The target is a nucleotidyltransferase domain-containing protein from Thermodesulfobacteriaceae.

Target sequence: MAGLSRRTAPEGPGGGPRYLRALGLRNYQAILFGSFARGDFGETSDVDLLIISEELPRDLRERMEVLSRARLVAPRVEPVGWRPEEWEARKERGDPFIKILEEEGIPLS

Starting minibinder sequence: NEFKEAYKLAKELLDLVNSNEVADEEDRLEISSLYDYARYLAQKAKPKSKKDRKIAKALVEKIKKAAKKFIEKLENQ

Folding the sequences together gives this model.
């Protein structure tokens, strides 16, 4: 059984747990998506991680700064950060990204 | 590829929106939605089918429409 890494389920690969610790939020949901969630990742794949939290700034510039700072310890993580009301608003609008997350997303928290 | 084109346009629009205080919550939600989806598609795979190319074209058109709307808002501030 040589070949793909013997990495375990999503909580290990690419530094997702390390990213979340560095992010430092007290209350959040984290959802793995993309190639790691589907199991078709390679050595160079980014870890796509959705973070949902009331603690994320409403201002998008500030939010991107907060999310980017935690990448310093886990640079292969590609975060997407939403506040909880944004999840609901997107779902009500039929945002196709919501359907993808509901179909392939893997909760990490 | 066409998904990467859509992503590039969405990123430019997001940067524009983030730089301007005239943006309201609806503007930010619309544009961040387009950006997140375009980014996802661009990282997932190249468009290979006619269906994929239709998706990419539709996304580019939505981004251009959102950009036109926001630029008009900037011009009227």
């Amino acid at each position: 059984m040589a070949g793909l890494s013997r990495r375990t389920a999503p909580e290990g690969p690419g530094g997702g747990p390390r990213y979340l610790r560095a992010l430092g939020l007290r209350n959040y949901q984290a959802i793995l998506f993309g190639s790691f969630a589907r199991g078709d990742f390679g050595e160079t794949s980014d870890v796509d991680l959705l973070i949902i939290s009331e603690e994320l700034p409403r201002d998008l510039r500030e939010r991107m700064e907060v999310l980017s700072r935690a990448r310093l310890v886990a640079p292969r993580v590609e975060p997407v950060g939403w506040r909880p009301e944004e999840w609901e608003a997107r779902k009500e609008r039929g945002d196709p990204f919501i359907k993808i997350l509901e179909e392939e997303g893997i909760p990490l928290s | 590829n066409e998904f990467k084109e859509a992503y590039k346009l969405a990123k430019e629009l997001l940067d524009l929106v983030n730089s301007n205080e005239v943006a309201d919550e609806e503007d930010r939600l619309e544009i961040s939605s387009l950006y997140d989806y375009a980014r996802y598609l661009a990282q997932k795979a190249k468009p290979k089918s006619k269906k994929d190319r239709k998706i990419a074209k539709a996304l580019v058109e939505k981004i251009k429409k959102a950009a036109k709307k926001f630029i008009e808002k900037l011009e009227n501030q």

All structures and binding outcomes described here were computed, and none was measured.

The first candidate changed the binder's N to D at position 18 and S to N at position 32. N18 had made a backbone hydrogen bond with target R61, and S32 had hydrogen-bonded to target R90. The pair was expected to give a weaker binder than the starting design, which remained the baseline. No reliable bound structure emerged, and neither substitution could be blamed alone.

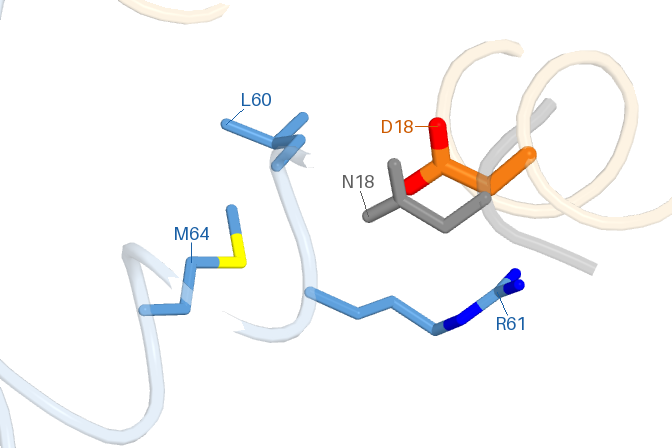
N to D at position 18, with the old side chain gray, the new one orange, and target L60, R61 and M64 blue. In every panel, a dashed line is a polar contact in that particular model; the description keeps to bonds found in a majority of the models.

Next came L to A at position 29 and R to K at position 39. L29 had rested against target R90 and R93, while R39 had formed a salt bridge with target E78 and hydrogen-bonded to its backbone. A far weaker binder was expected, with no dependable placement. Alanine may have removed useful packing, or lysine may have failed to reproduce arginine's bonding geometry.

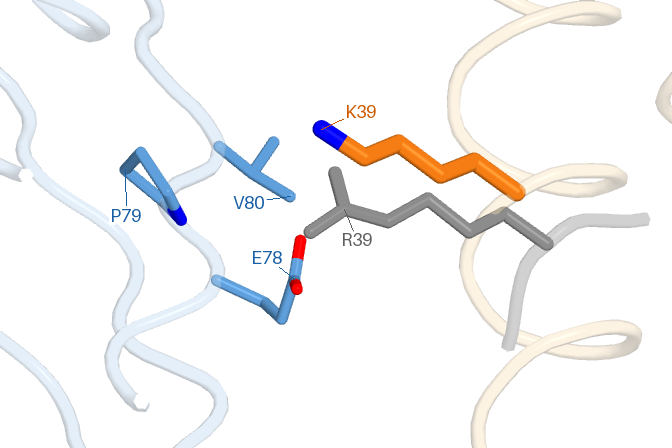
R to K at position 39, with target E78, P79 and V80.

The third candidate combined D to V at position 36 with Y to S at position 37. On the target, D36 had hydrogen-bonded to W82, paired with R90 and touched F97, and Y37 had covered P96, F97 and I100. This was expected to be a much weaker binder. Its pose was uncertain, but losing both a charge pair and an aromatic ring was a plausible cause.

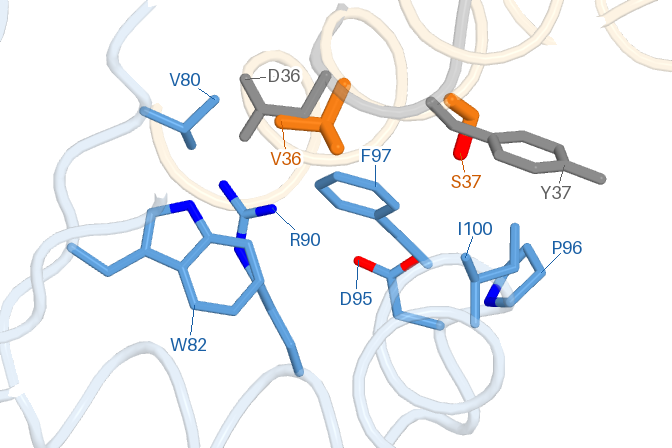
D to V at position 36 and Y to S at position 37, overlaid on the baseline pose near target W82, R90, P96, F97 and I100.

R to S at position 28 and L to G at position 29 replaced side chains that had lain against the target, the first on L60 and the second on R90 and R93. The candidate was expected to be a far weaker binder and could not be placed reliably. Both substitutions removed bulk, and glycine may also have loosened the binder's second helix.

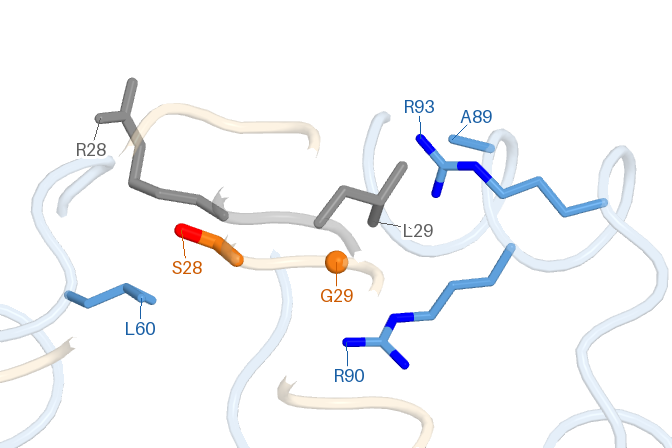
R to S at position 28 and L to G at position 29, with target L60, A89, R90 and R93.

Farther along that helix, Q to K at position 43 replaced a residue that had only grazed target D48. A far stronger binder was expected, and it became the baseline. K43 formed salt bridges with target D46 and D48. Bringing a positive charge to this acidic patch apparently outweighed the loss of a hydrogen bond between binder S33 and target D95.

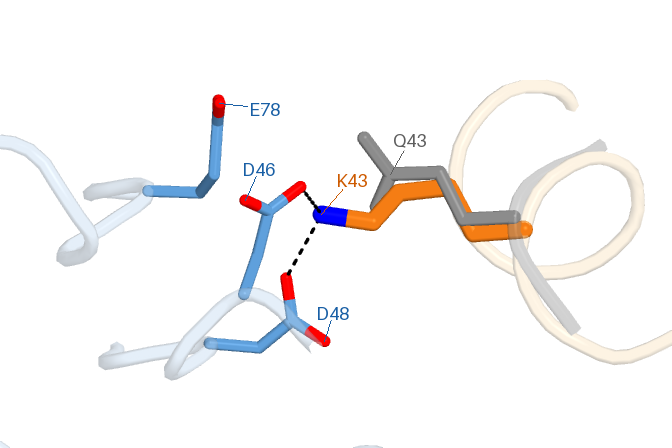
Q to K at position 43, with target D46, D48 and E78.

The next substitution was S to W at position 32, where serine had hydrogen-bonded to target R90. The expectation was a much weaker binder than the new baseline. No trustworthy pose emerged; tryptophan was probably too bulky for the site, and it lacked serine's hydroxyl.

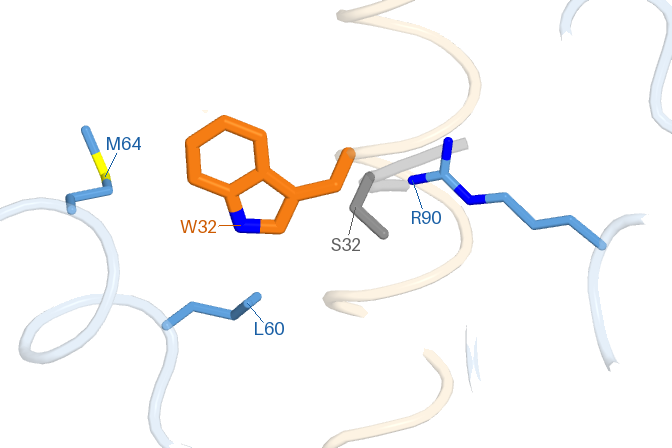
S to W at position 32, with target L60, M64 and R90.

Another candidate paired E to K at position 30 with Y to W at position 37. E30 had brushed target R93, and Y37 had sat on target P96, F97 and I100. It was expected to be a far weaker binder, and its placement was unresolved. Lysine might have repelled R93, or the larger ring might have fitted the hydrophobic patch poorly.

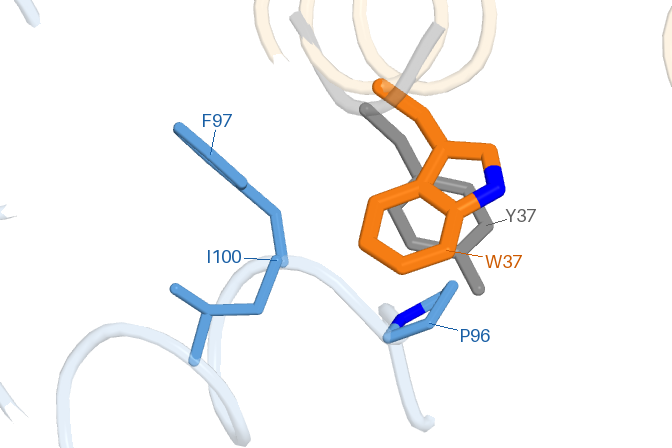
Y to W at position 37, with target P96, F97 and I100.

N to L at position 18, in the first helix, came with S to T at position 32. The old residues had supplied a backbone hydrogen bond with target R61 and a hydrogen bond to target R90, respectively. This candidate was expected to be a stronger binder, and both substitutions joined K43 in the baseline. Both bonds survived, while L18 gained packing against target L60 and M64, T32 against L60, and binder L29 against target E86. Added nonpolar contact probably helped, though the credit could not be divided.

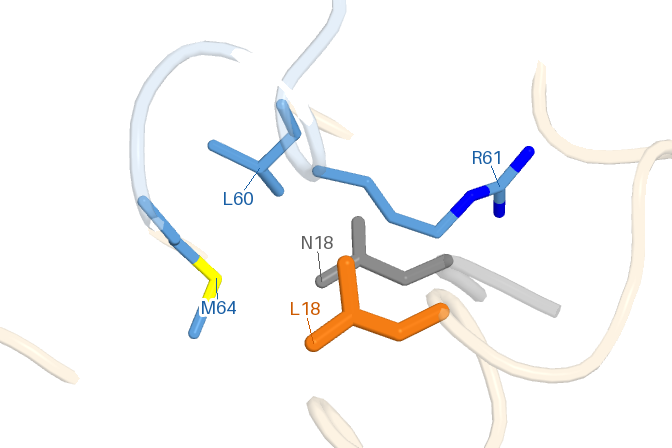
N to L at position 18, with target L60, R61 and M64.

E to D at position 26 shortened a side chain that had formed a salt bridge with target R93. An about equally strong binder was expected, so the baseline stayed. D26 scarcely reached R93, suggesting that this bridge contributed little.

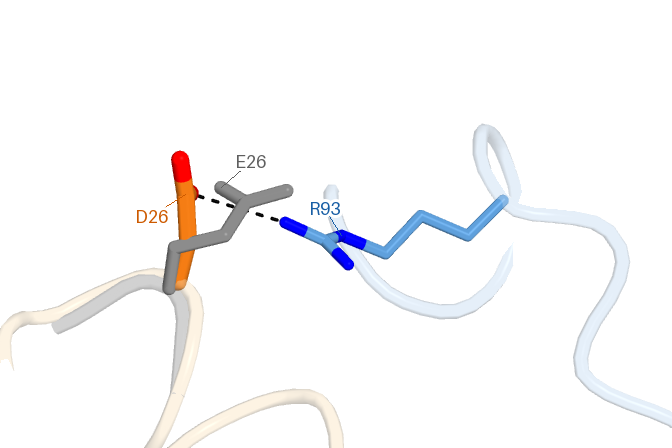
E to D at position 26, with target R93.

In a binder loop, K to P at position 46 replaced a residue with no persistent target contact. The candidate was expected to be a comparable binder and was not kept. Proline made no lasting contact either, which probably explained the tolerance.

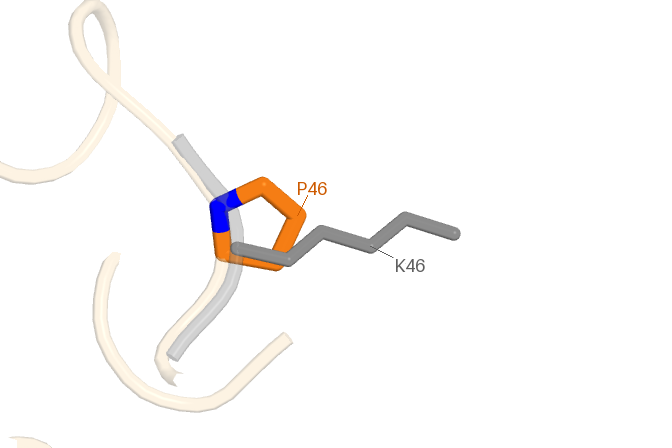
K to P at position 46, with no target residue near enough to show.

Y to H at position 40 altered a residue that had packed against target F33, F97, I100 and E104 and hydrogen-bonded to target R38 and E104. The result was expected to be a far weaker binder. H40 retained only F33 and F97, and binder L18, L29 and K44 lost their respective contacts with target M64, E86 and R38. The smaller ring seemed unable to span both the hydrophobic patch and its polar edge.

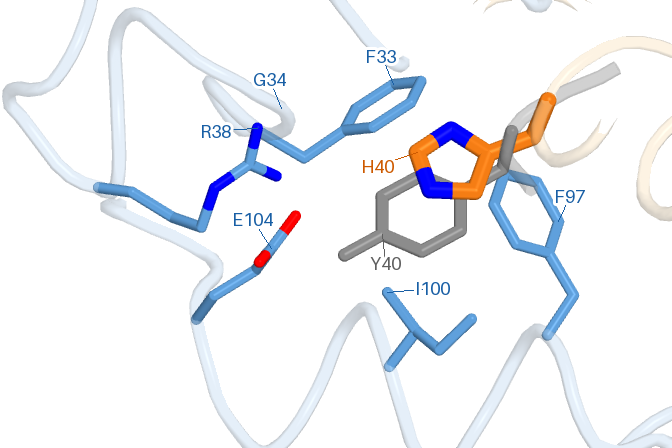
Y to H at position 40, with target F33, G34, R38, F97, I100 and E104.

Next was E to L at position 25, where glutamate had lightly touched target R58. A weaker binder was expected. L25 had no consistent target contact, and binder L29 lost its packing against target R90, although binder S33 regained its bond to target D95. Lost attraction to R58 may have mattered, but so faint a contact did not clearly explain the result.

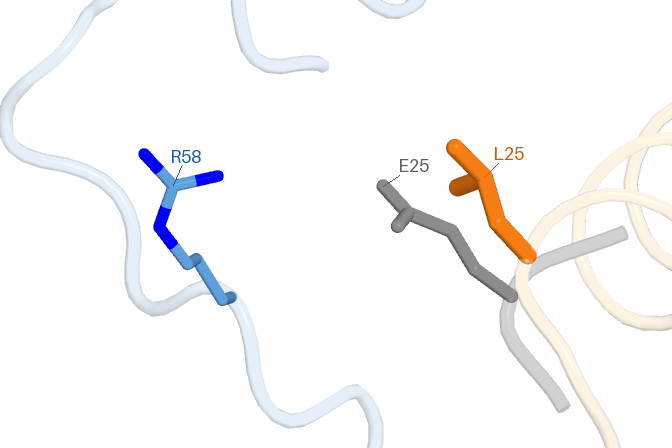
E to L at position 25, with target R58.

D to Q at position 36 replaced the aspartate that had engaged target W82, R90 and F97. This single substitution was expected to make a much weaker binder, and it yielded no reliable pose. Glutamine, like the earlier valine, could not form a salt bridge with R90, suggesting a need for negative charge here.

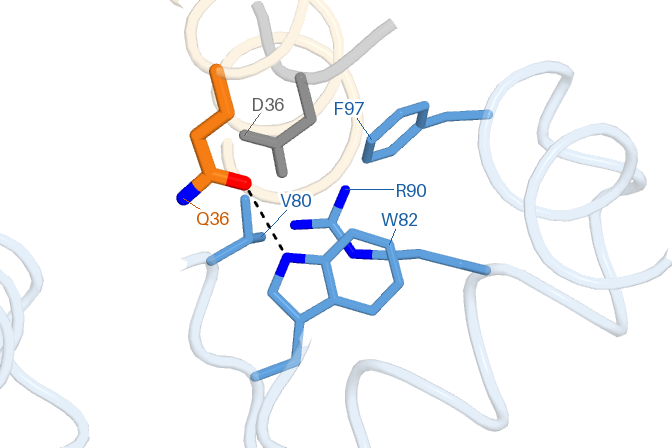
D to Q at position 36, with target V80, W82, R90 and F97.

D to E at position 27 and A to S at position 67 changed residues in the binder's second and third helices, neither in sustained contact with the target. A similarly strong binder was expected, leaving the baseline in place. The new residues also stayed out of the interface, the likely reason for the indifference.

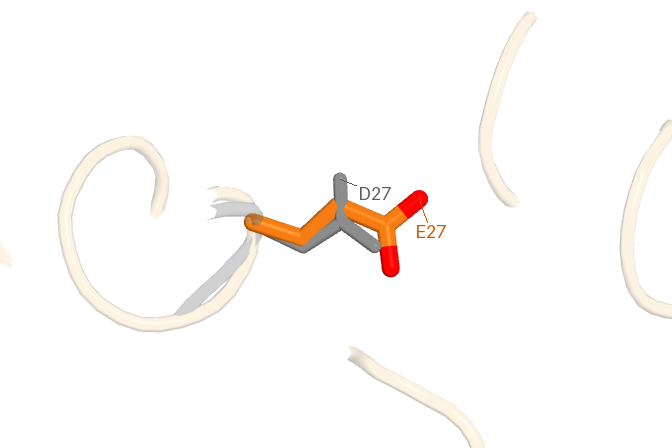
D to E at position 27, with no target residue near enough to show.

E to D at position 26 returned alongside E to K at position 72. E26 had paired with target R93, whereas E72, in the binder's third helix, had no regular target partner. The candidate was expected to be about as strong a binder as the baseline and was not adopted. D26 only skimmed R93 and K72 found no partner, again suggesting a dispensable bridge.

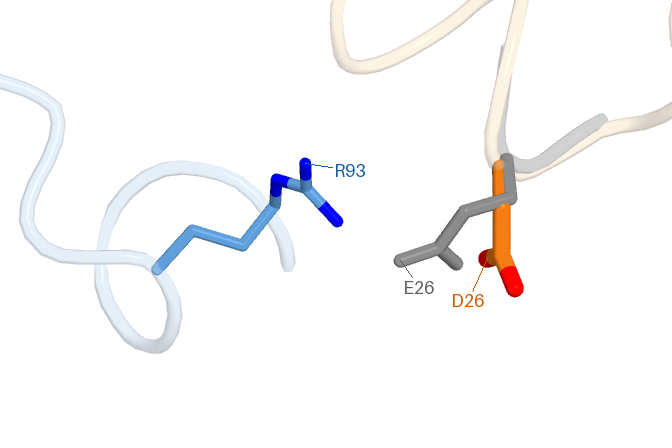
E to D at position 26, shown beside target R93.

L to Y at position 29 was combined with R to L at position 39. In this baseline, L29 had nestled against target E86, A89, R90 and R93, while R39 had only grazed target E78, P79 and V80. A far weaker binder was expected, without a dependable pose. Tyrosine may have crowded the target helix, though losing a positive charge near E78 could also have contributed.

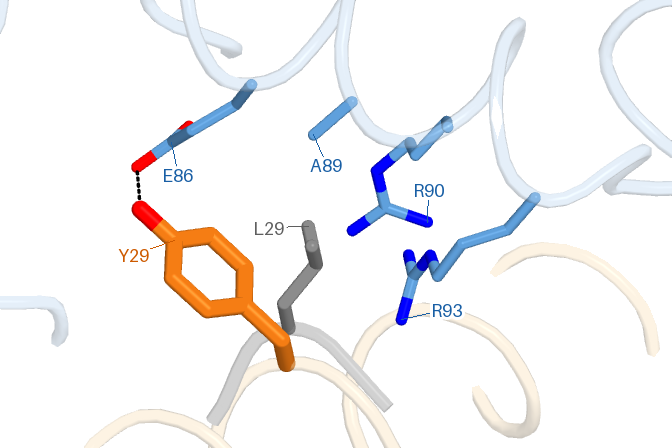
L to Y at position 29, with target E86, A89, R90 and R93.

E to N at position 25 accompanied T to S at position 32. E25 had brushed target R58, and T32 had touched target L60 while hydrogen-bonding to target R90. This was expected to be a much weaker binder. S32 kept the bond but lost L60, N25 made no stable contact, and binder L29 lost target E86. Threonine's methyl group may have mattered, but so may the charge at position 25, where leucine alone had been unfavorable.

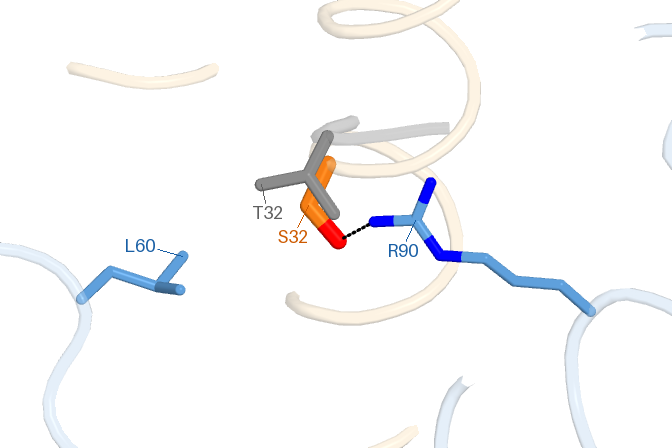
T to S at position 32, with target L60 and R90.

The best design carried N to L at position 18, S to T at position 32 and Q to K at position 43. It had a confidently modelled interface and was expected to be a far stronger binder than the start.

Final sequence: NEFKEAYKLAKELLDLVLSNEVADEEDRLEITSLYDYARYLAKKAKPKSKKDRKIAKALVEKIKKAAKKFIEKLENQ

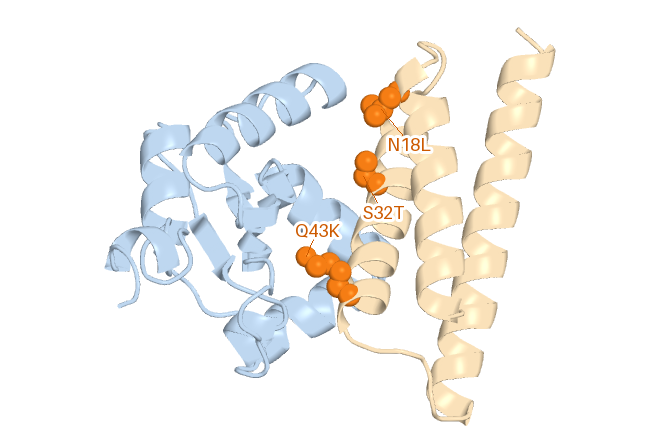
The final complex, with the target pale blue, the binder pale orange and side chains differing from the start as orange spheres.

Overall, the predictions favored an interface carried by the binder's second helix. Single substitutions gave the clearest support to a positive charge at position 43, which in the final design paired with target D46, D48 and E78; aspartate at 36, facing target W82 and R90; and tyrosine at 40, covering target F33, F97 and I100 while bonding to R38 and E104. Paired substitutions pointed less firmly to leucine at 18 and a small, hydroxyl-bearing threonine at 32 beside target L60, leucine at 29 against the target helix around R90, and tyrosine at 37 over target P96, F97 and I100.

The predictions argued against great bulk at binder position 32, a neutral residue at 36, a smaller ring at 40 and removal of the glutamate at 25. Shrinking or enlarging the residues at 29 and 37 was also disfavored, though these were only changed alongside other substitutions.